Researcher: A binder for this site on large ribosomal subunit protein uL23 from Clostridium beijerinckii has to cover hydrophobic side chains that lie among charged residues and exposed loop backbone. How do the ranked variants of an 86-residue minibinder handle that mixture?

The target sequence is: MKLTSHDIIRKPIITEKSMASMAEKRYTFIVHVDANKSQIKRAVEEVFNVKVESVNTINGLGKTKRMGVHVGKRSDYKKAIVTLTEESNGIEFFEGMQ

The starting binder is: SEYLNDEEVKRRIEYLRRRAIRIGEELKRKGYRMTREEKLRTYRDIEEVLEGLKKLIKYEKFLEEVFRFRMHLEFGKQWLEKLLAQ

Predicted starting complex, target first:
């Protein structure tokens, strides 16, 4: 299946843990469940103009919630923890906020 | 919203980009020293730029450029959300 970069990367995640990891050039994204590590690496490199050293993925199960009488099915998701090379620039959002 | 030709889309993207650059310069200059009011205003400004970009996702020729732009703004927005939640 062909996935473009905008199909693969859905959004960044910044949590207390990931904020500490940004100093180590480690970033977390929600990505398409069908994306493999190689696709994720390429997508991140293309979108953010960086060099990726490694990608670790974590599969999450979409939550099924009861809201009154409705049972909604949520899509599964995949998290990707992307570590940049030491030589790489960090991901710039408005001129390197670190 | 109305259909824009390529030149109009380019101008709209450039307008939004200039706003985003100004936001980024403010974030870089002040960083963690921003007041809560400044953080809230900046958050709203980012949301406005993102809203403008969302109207442009239907123009496939510019989809990749608009996507990159949105992803950089999402980082800034989420960073401010964490600061405001303190």
């Amino acid at each position: 299946m062909k996935l473009t970069s905008h199909d693969i990367i859905r959004k960044p995640i910044i949590t207390e843990k990931s904020m500490a990891s940004m100093a180590e050039k480690r970033y977390t994204f929600i990505v398409h469940v069908d994306a493999n590590k190689s696709q994720i690496k390429r997508a991140v490199e293309e979108v953010f103009n960086v060099k990726v050293e490694s990608v670790n993925t974590i599969n999450g199960l979409g939550k099924t919630k009861r809201m009154g009488v409705h049972v909604g099915k949520r899509s599964d998701y995949k998290k990707a923890i992307v570590t940049l090379t030491e030589e790489s620039n960090g991901i710039e959002f408005f001129e390197g906020m670190q | 919203s109305e259909y824009l030709n390529d030149e109009e889309v380019k101008r709209r993207i450039e307008y939004l980009r200039r706003r985003a650059i100004r936001i980024g310069e403010e974030l870089k200059r002040k960083g963690y020293r921003m007041t809560r009011e400044e953080k809230l205003r900046t958050y709203r400004d980012i949301e406005e730029v993102l809203e403008g970009l969302k109207k442009l996702i239907k123009y496939e020729k510019f989809l990749e450029e608009v996507f990159r732009f949105r992803m950089h703004l999402e980082f800034g927005k989420q960073w401010l959300e964490k600061l405001l939640a303190q």

Modeller: All the structures and outcomes here are computed predictions, and real binding may differ. Each step makes one mutation in the parent sequence, meaning the best design so far.

Researcher: What does L63M, in the binder's third helix, do?

Modeller: It is predicted to be harmless, with no real change in rank. Leu63 rests against the target's His6, while methionine only grazes it, and the binder's Phe75 loses contact with target Ile14. Neither difference seems to count for much, and the parent sequence keeps leucine.

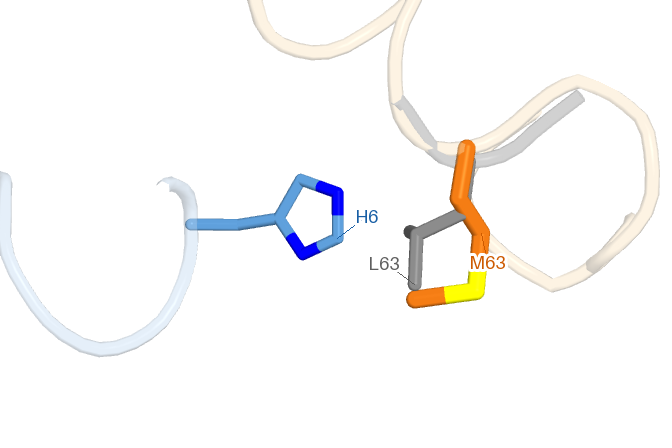
The L63M mutation beside target His6, with the old side chain in gray, the new one in orange and the target in blue. Throughout, dashed lines are the polar contacts of just the one model drawn; only those that persist from model to model count as bonds in the text.

Researcher: And F67W, one turn along that helix?

Modeller: That is a predicted loss. Phe67 lies against the target's Ser5, His6, Ile9 and Val47, but with tryptophan the binder cannot be placed reliably. The larger ring may not fit, though there is no dependable structure to confirm it.

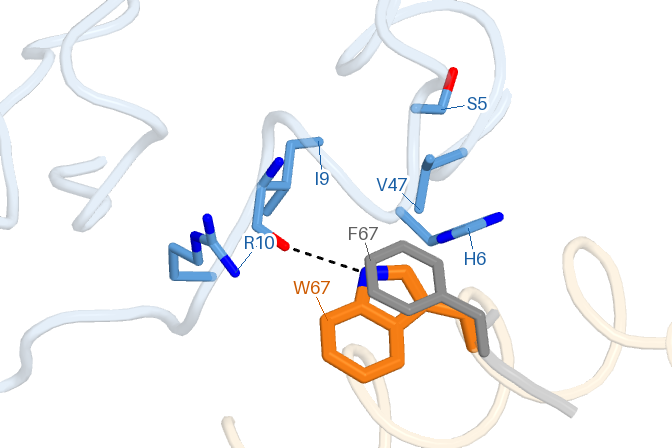
F67W with target Ser5, His6, Ile9, Arg10 and Val47.

Researcher: What about F75V, in the middle of the helix?

Modeller: It is predicted to be harmful. Phe75 sits among the target's Pro12, Ile14, Tyr27, Phe29, Phe48, Ile91 and Phe93, and the valine variant has no trustworthy bound arrangement. This parent sequence may depend on the ring's reach across that hydrophobic patch, so phenylalanine stays.

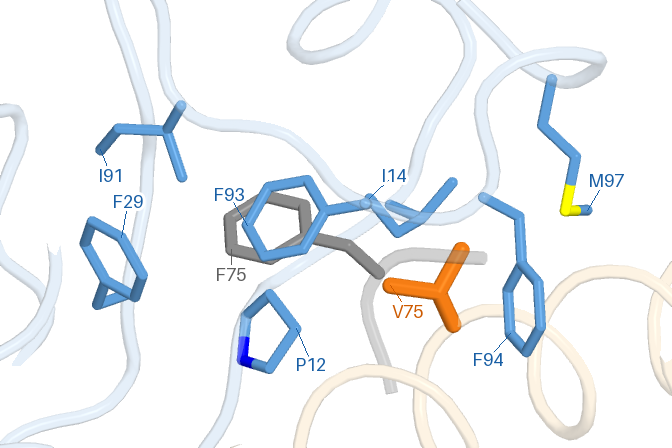
F75V among target residues including Pro12, Ile14, Phe29, Ile91 and Phe93.

Researcher: How does F67H fare?

Modeller: It gives a predicted gain and enters the parent sequence. Histidine keeps the contact with target His6, gives up phenylalanine's other packing, and forms a hydrogen bond to the backbone of target Ile9. The binder's Met71 also reaches target Arg10. A smaller, polar ring plausibly suits a spot where backbone groups are available as partners.

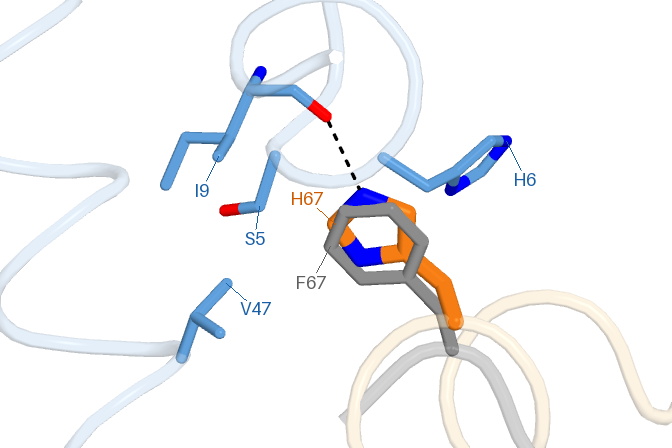
F67H with target Ser5, His6, Ile9 and Val47.

Researcher: What happens with E74N, also in the third helix?

Modeller: A large predicted loss. Glu74 lies against target Pro12, and with asparagine the binder's placement becomes uncertain. The mutation shortens the side chain and removes its charge, and asparagine is also less favorable in helices. Any of these could contribute.

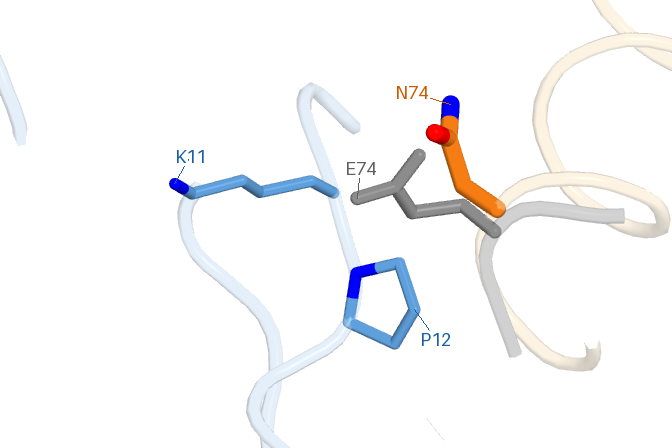
E74N beside target Lys11 and Pro12.

Researcher: And nearby, H72K?

Modeller: The mutation is predicted to be harmful. His72 nestles against the target's Phe48 and Phe93, whereas lysine only skims Glu92, Phe93 and Phe94. A flexible, charged chain is probably a poor substitute for a flat ring among aromatic neighbors.

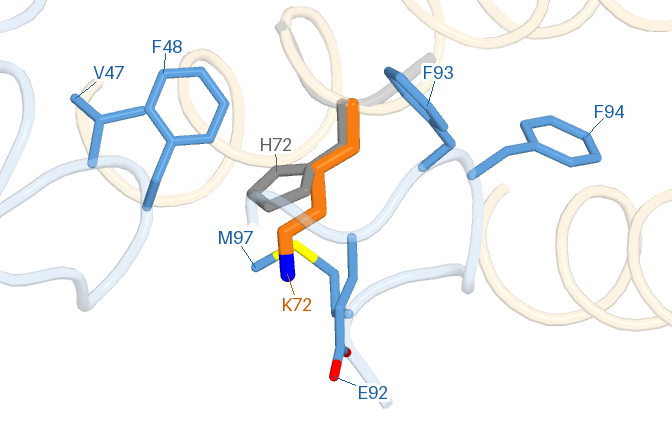
H72K with target residues including Phe48, Glu92, Phe93 and Phe94.

Researcher: What does K82V do, toward the end of that helix?

Modeller: It is predicted to be helpful, and joins F67H in the parent sequence. Lys82 touches the target's Ile14 and Met19. Valine keeps both and adds Thr15 and Glu16. Elsewhere, binder Arg68 gains a hydrogen bond to the backbone of target Gly96, and binder Gln78 gains packing against target Pro12. A compact nonpolar group may let the helix settle closer without holding a charge beside hydrophobic residues.

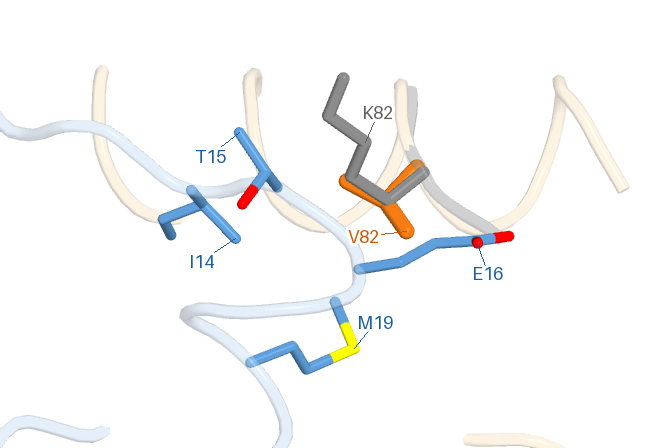
K82V with target Ile14, Thr15, Glu16 and Met19.

Researcher: How about E64L, early in the same helix?

Modeller: This step is a predicted loss. Glu64 only brushes the target's Thr4 and His6, while leucine leans on its Glu46. Binder His67 gains target Val47, and binder Phe75 trades target Met22 for Phe29 and Phe48, but the hydrogen bond from Arg68 to target Gly96 disappears. That lost bond, or the poor match of leucine with an acidic residue, may outweigh the added packing.

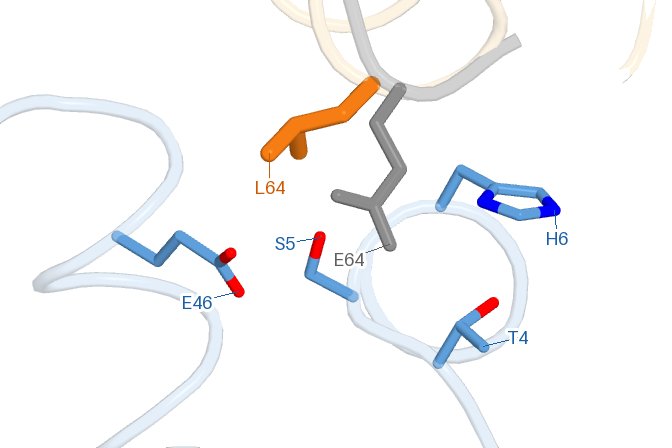
E64L with target Thr4, Ser5, His6 and Glu46.

Researcher: And F69I, further along the third helix?

Modeller: A predicted gain, so it is carried forward with F67H and K82V. Phe69 presses against target Met97, which isoleucine hardly reaches. Meanwhile, Lys28 in the binder's first helix meets target Phe93, and binder Phe75 meets target Glu92. Removing bulk may give the target's C-terminal loop room to lie against other parts of the binder.

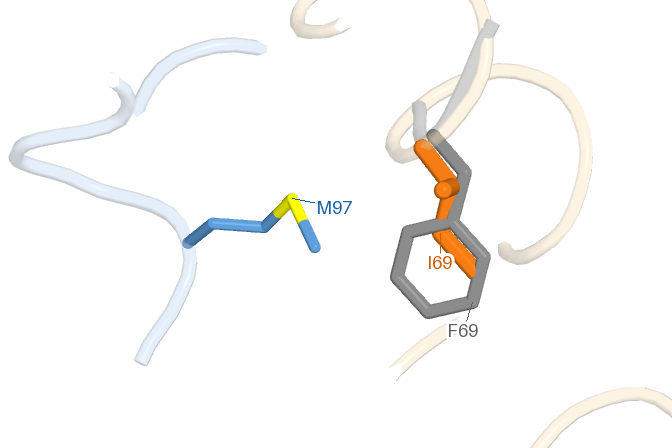
F69I beside target Met97.

Researcher: What does H67Q do to that parent sequence?

Modeller: It is predicted to be very harmful. Both side chains contact target His6, and histidine's earlier backbone hydrogen bond is already absent in this parent, so the local contacts do not explain the result. Further off, binder Leu27 loses target Phe94 and binder Phe75 trades target Glu92 for Phe93. The binder's Met71 and His72 gain contacts with target Lys11 and the Val47 backbone, respectively, without rescuing the variant.

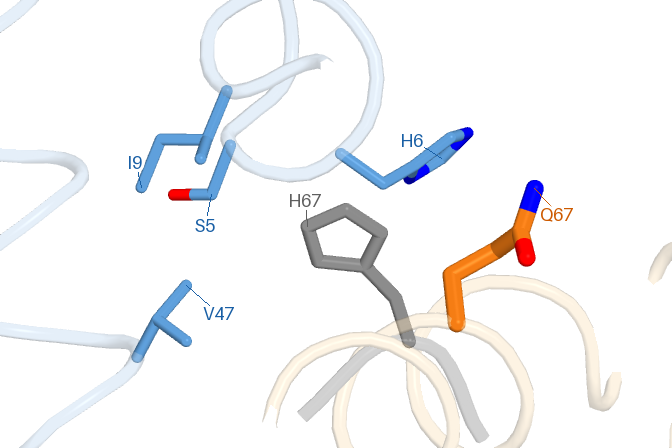
H67Q with target Ser5, His6, Ile9 and Val47.

Researcher: What about E74G?

Modeller: The predicted loss is large. Glycine has little of glutamate's contact with target Pro12. Binder Lys28 loses target Phe93, and binder Phe75 loses target Met22 and Glu92 while gaining Phe48. Like asparagine, glycine is shorter, uncharged and a poorer helix former, so the two results suggest that glutamate matters without showing which property counts.

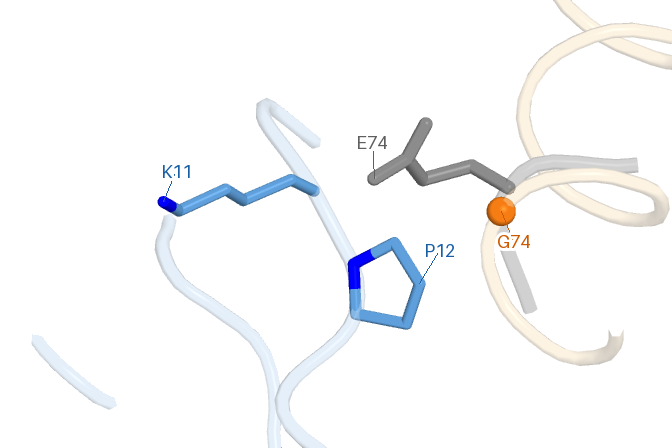
E74G beside target Lys11 and Pro12.

Researcher: And Q86M, at the binder's C-terminus?

Modeller: It is predicted to be harmless but brings no gain, so glutamine stays. Either side chain makes only glancing contact with target Glu16, which fits a loop position at the fringe of the interface.

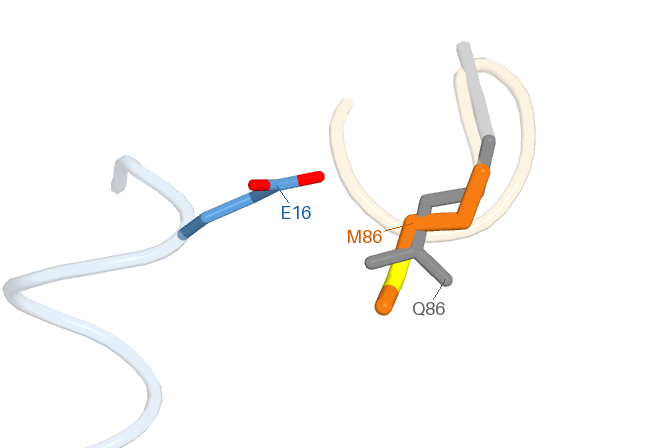
Q86M beside target Glu16.

Researcher: How does H72L compare with the parent sequence?

Modeller: It comes out as a predicted loss. His72 here touches the target's Phe48, Phe94 and Met97, and leucine exchanges Phe94 for Gly96. Binder Leu73 also loses target Phe94, binder Lys28 loses target Phe93, and binder Phe75 shifts from target Met22 to Phe29 and Phe48. Hydrophobicity alone seems insufficient to hold the aromatic residues of the target's loop.

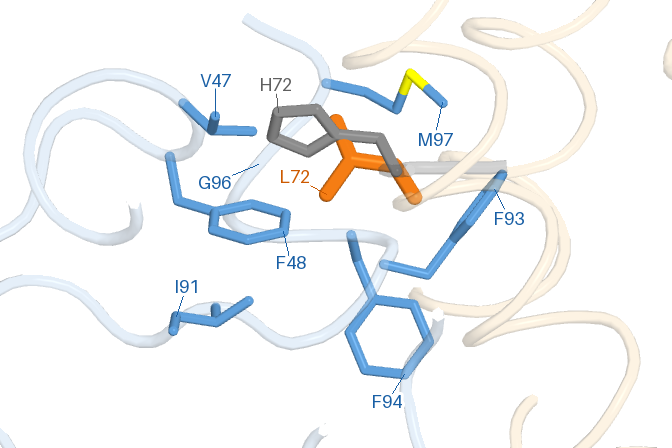
H72L with target residues including Phe48, Phe93, Phe94, Gly96 and Met97.

Researcher: What is the outcome of H67S?

Modeller: Serine is predicted to be harmful. It touches target His6 as histidine does, and binder Met71 gains target Lys11, so the contacts offer no clear cause. Taken together, the variants at position 67 suggest a preference for a ring that is both small and polar.

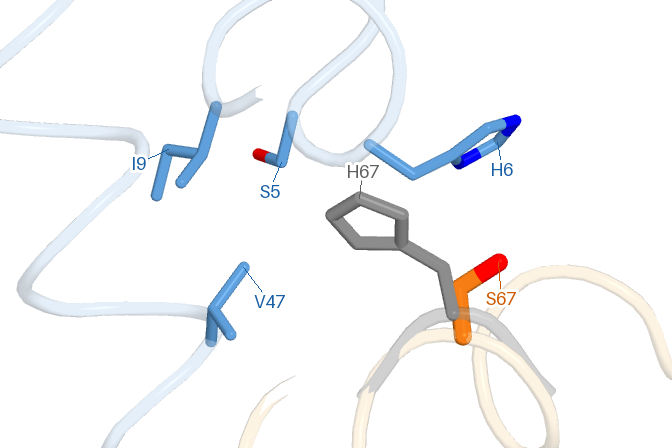
H67S with target Ser5, His6, Ile9 and Val47.

Researcher: What does F75V do in the current parent sequence?

Modeller: Here it is predicted to be harmless, ranking about level, and phenylalanine is retained. Valine keeps the target's Pro12, Ile14, Ile91 and Glu92, loses Met22 and Tyr27, and adds Phe48. The same mutation is a predicted loss in the starting binder. The three mutations adopted since may make the interface less reliant on this ring, though none can be singled out.

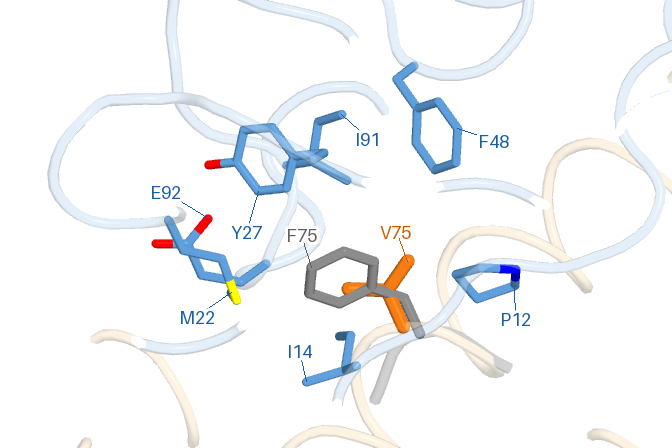
F75V with target Pro12, Ile14, Met22, Tyr27, Phe48, Ile91 and Glu92.

Researcher: And H72N?

Modeller: That is predicted to be harmful. Asparagine touches the same target residues as histidine, Phe48, Phe94 and Met97, so the contacts leave the difference unexplained. Lysine, leucine and asparagine all lack an aromatic ring, which may be what this position needs.

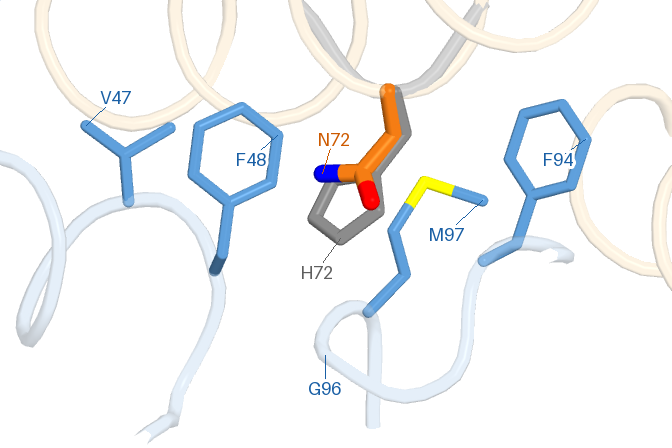
H72N with target Val47, Phe48, Phe94, Gly96 and Met97.

Researcher: Which design ranks best overall?

Modeller: The one carrying F67H, K82V and F69I. It shows a large predicted gain over the start, and its interface is modelled with confidence.

Its sequence is: SEYLNDEEVKRRIEYLRRRAIRIGEELKRKGYRMTREEKLRTYRDIEEVLEGLKKLIKYEKFLEEVHRIRMHLEFGKQWLEVLLAQ

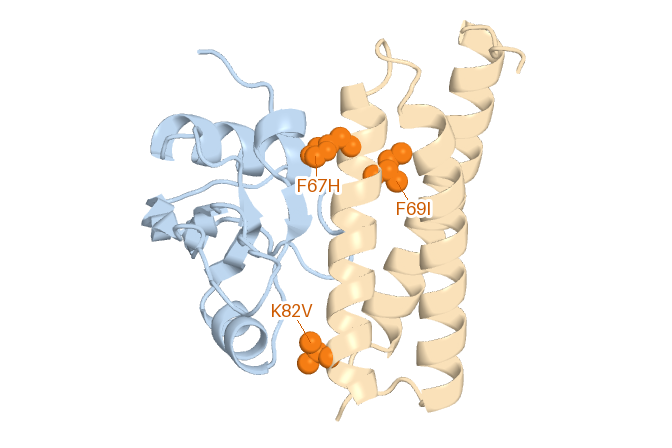
The whole final complex, with the target in pale blue, the binder in pale orange, and the side chains changed by F67H, F69I and K82V as orange spheres.

Researcher: So what does this target want from a binder?

Modeller: The predictions favor a helix that combines hydrophobic packing with specific polar side chains. The binder's Met71 covers target Ile9, Val47 and Phe48, and its Phe75 covers the patch around target Pro12, Ile14 and Ile91. Binder Gln78 hydrogen bonds to the backbone of target Pro12 and Ile14. The first helix, with Leu73 and Trp79, holds the target's C-terminal loop, including a salt bridge from binder Lys28 to target Glu95. Apart from Phe75, those roles rest on modelled contacts alone.

Among the side chains compared, the predictions favor histidine at binder positions 67 and 72, glutamate at 64 and 74, isoleucine over phenylalanine at 69, and valine over lysine at 82. Positions 63 and 86 accept methionine without benefit, and position 75 tolerates valine in the improved design but not in the starting one. They argue against leucine at 64, a bulkier ring at 67, and giving up the ring at 67 or 72, and most strongly against glutamine at 67 and asparagine or glycine at 74.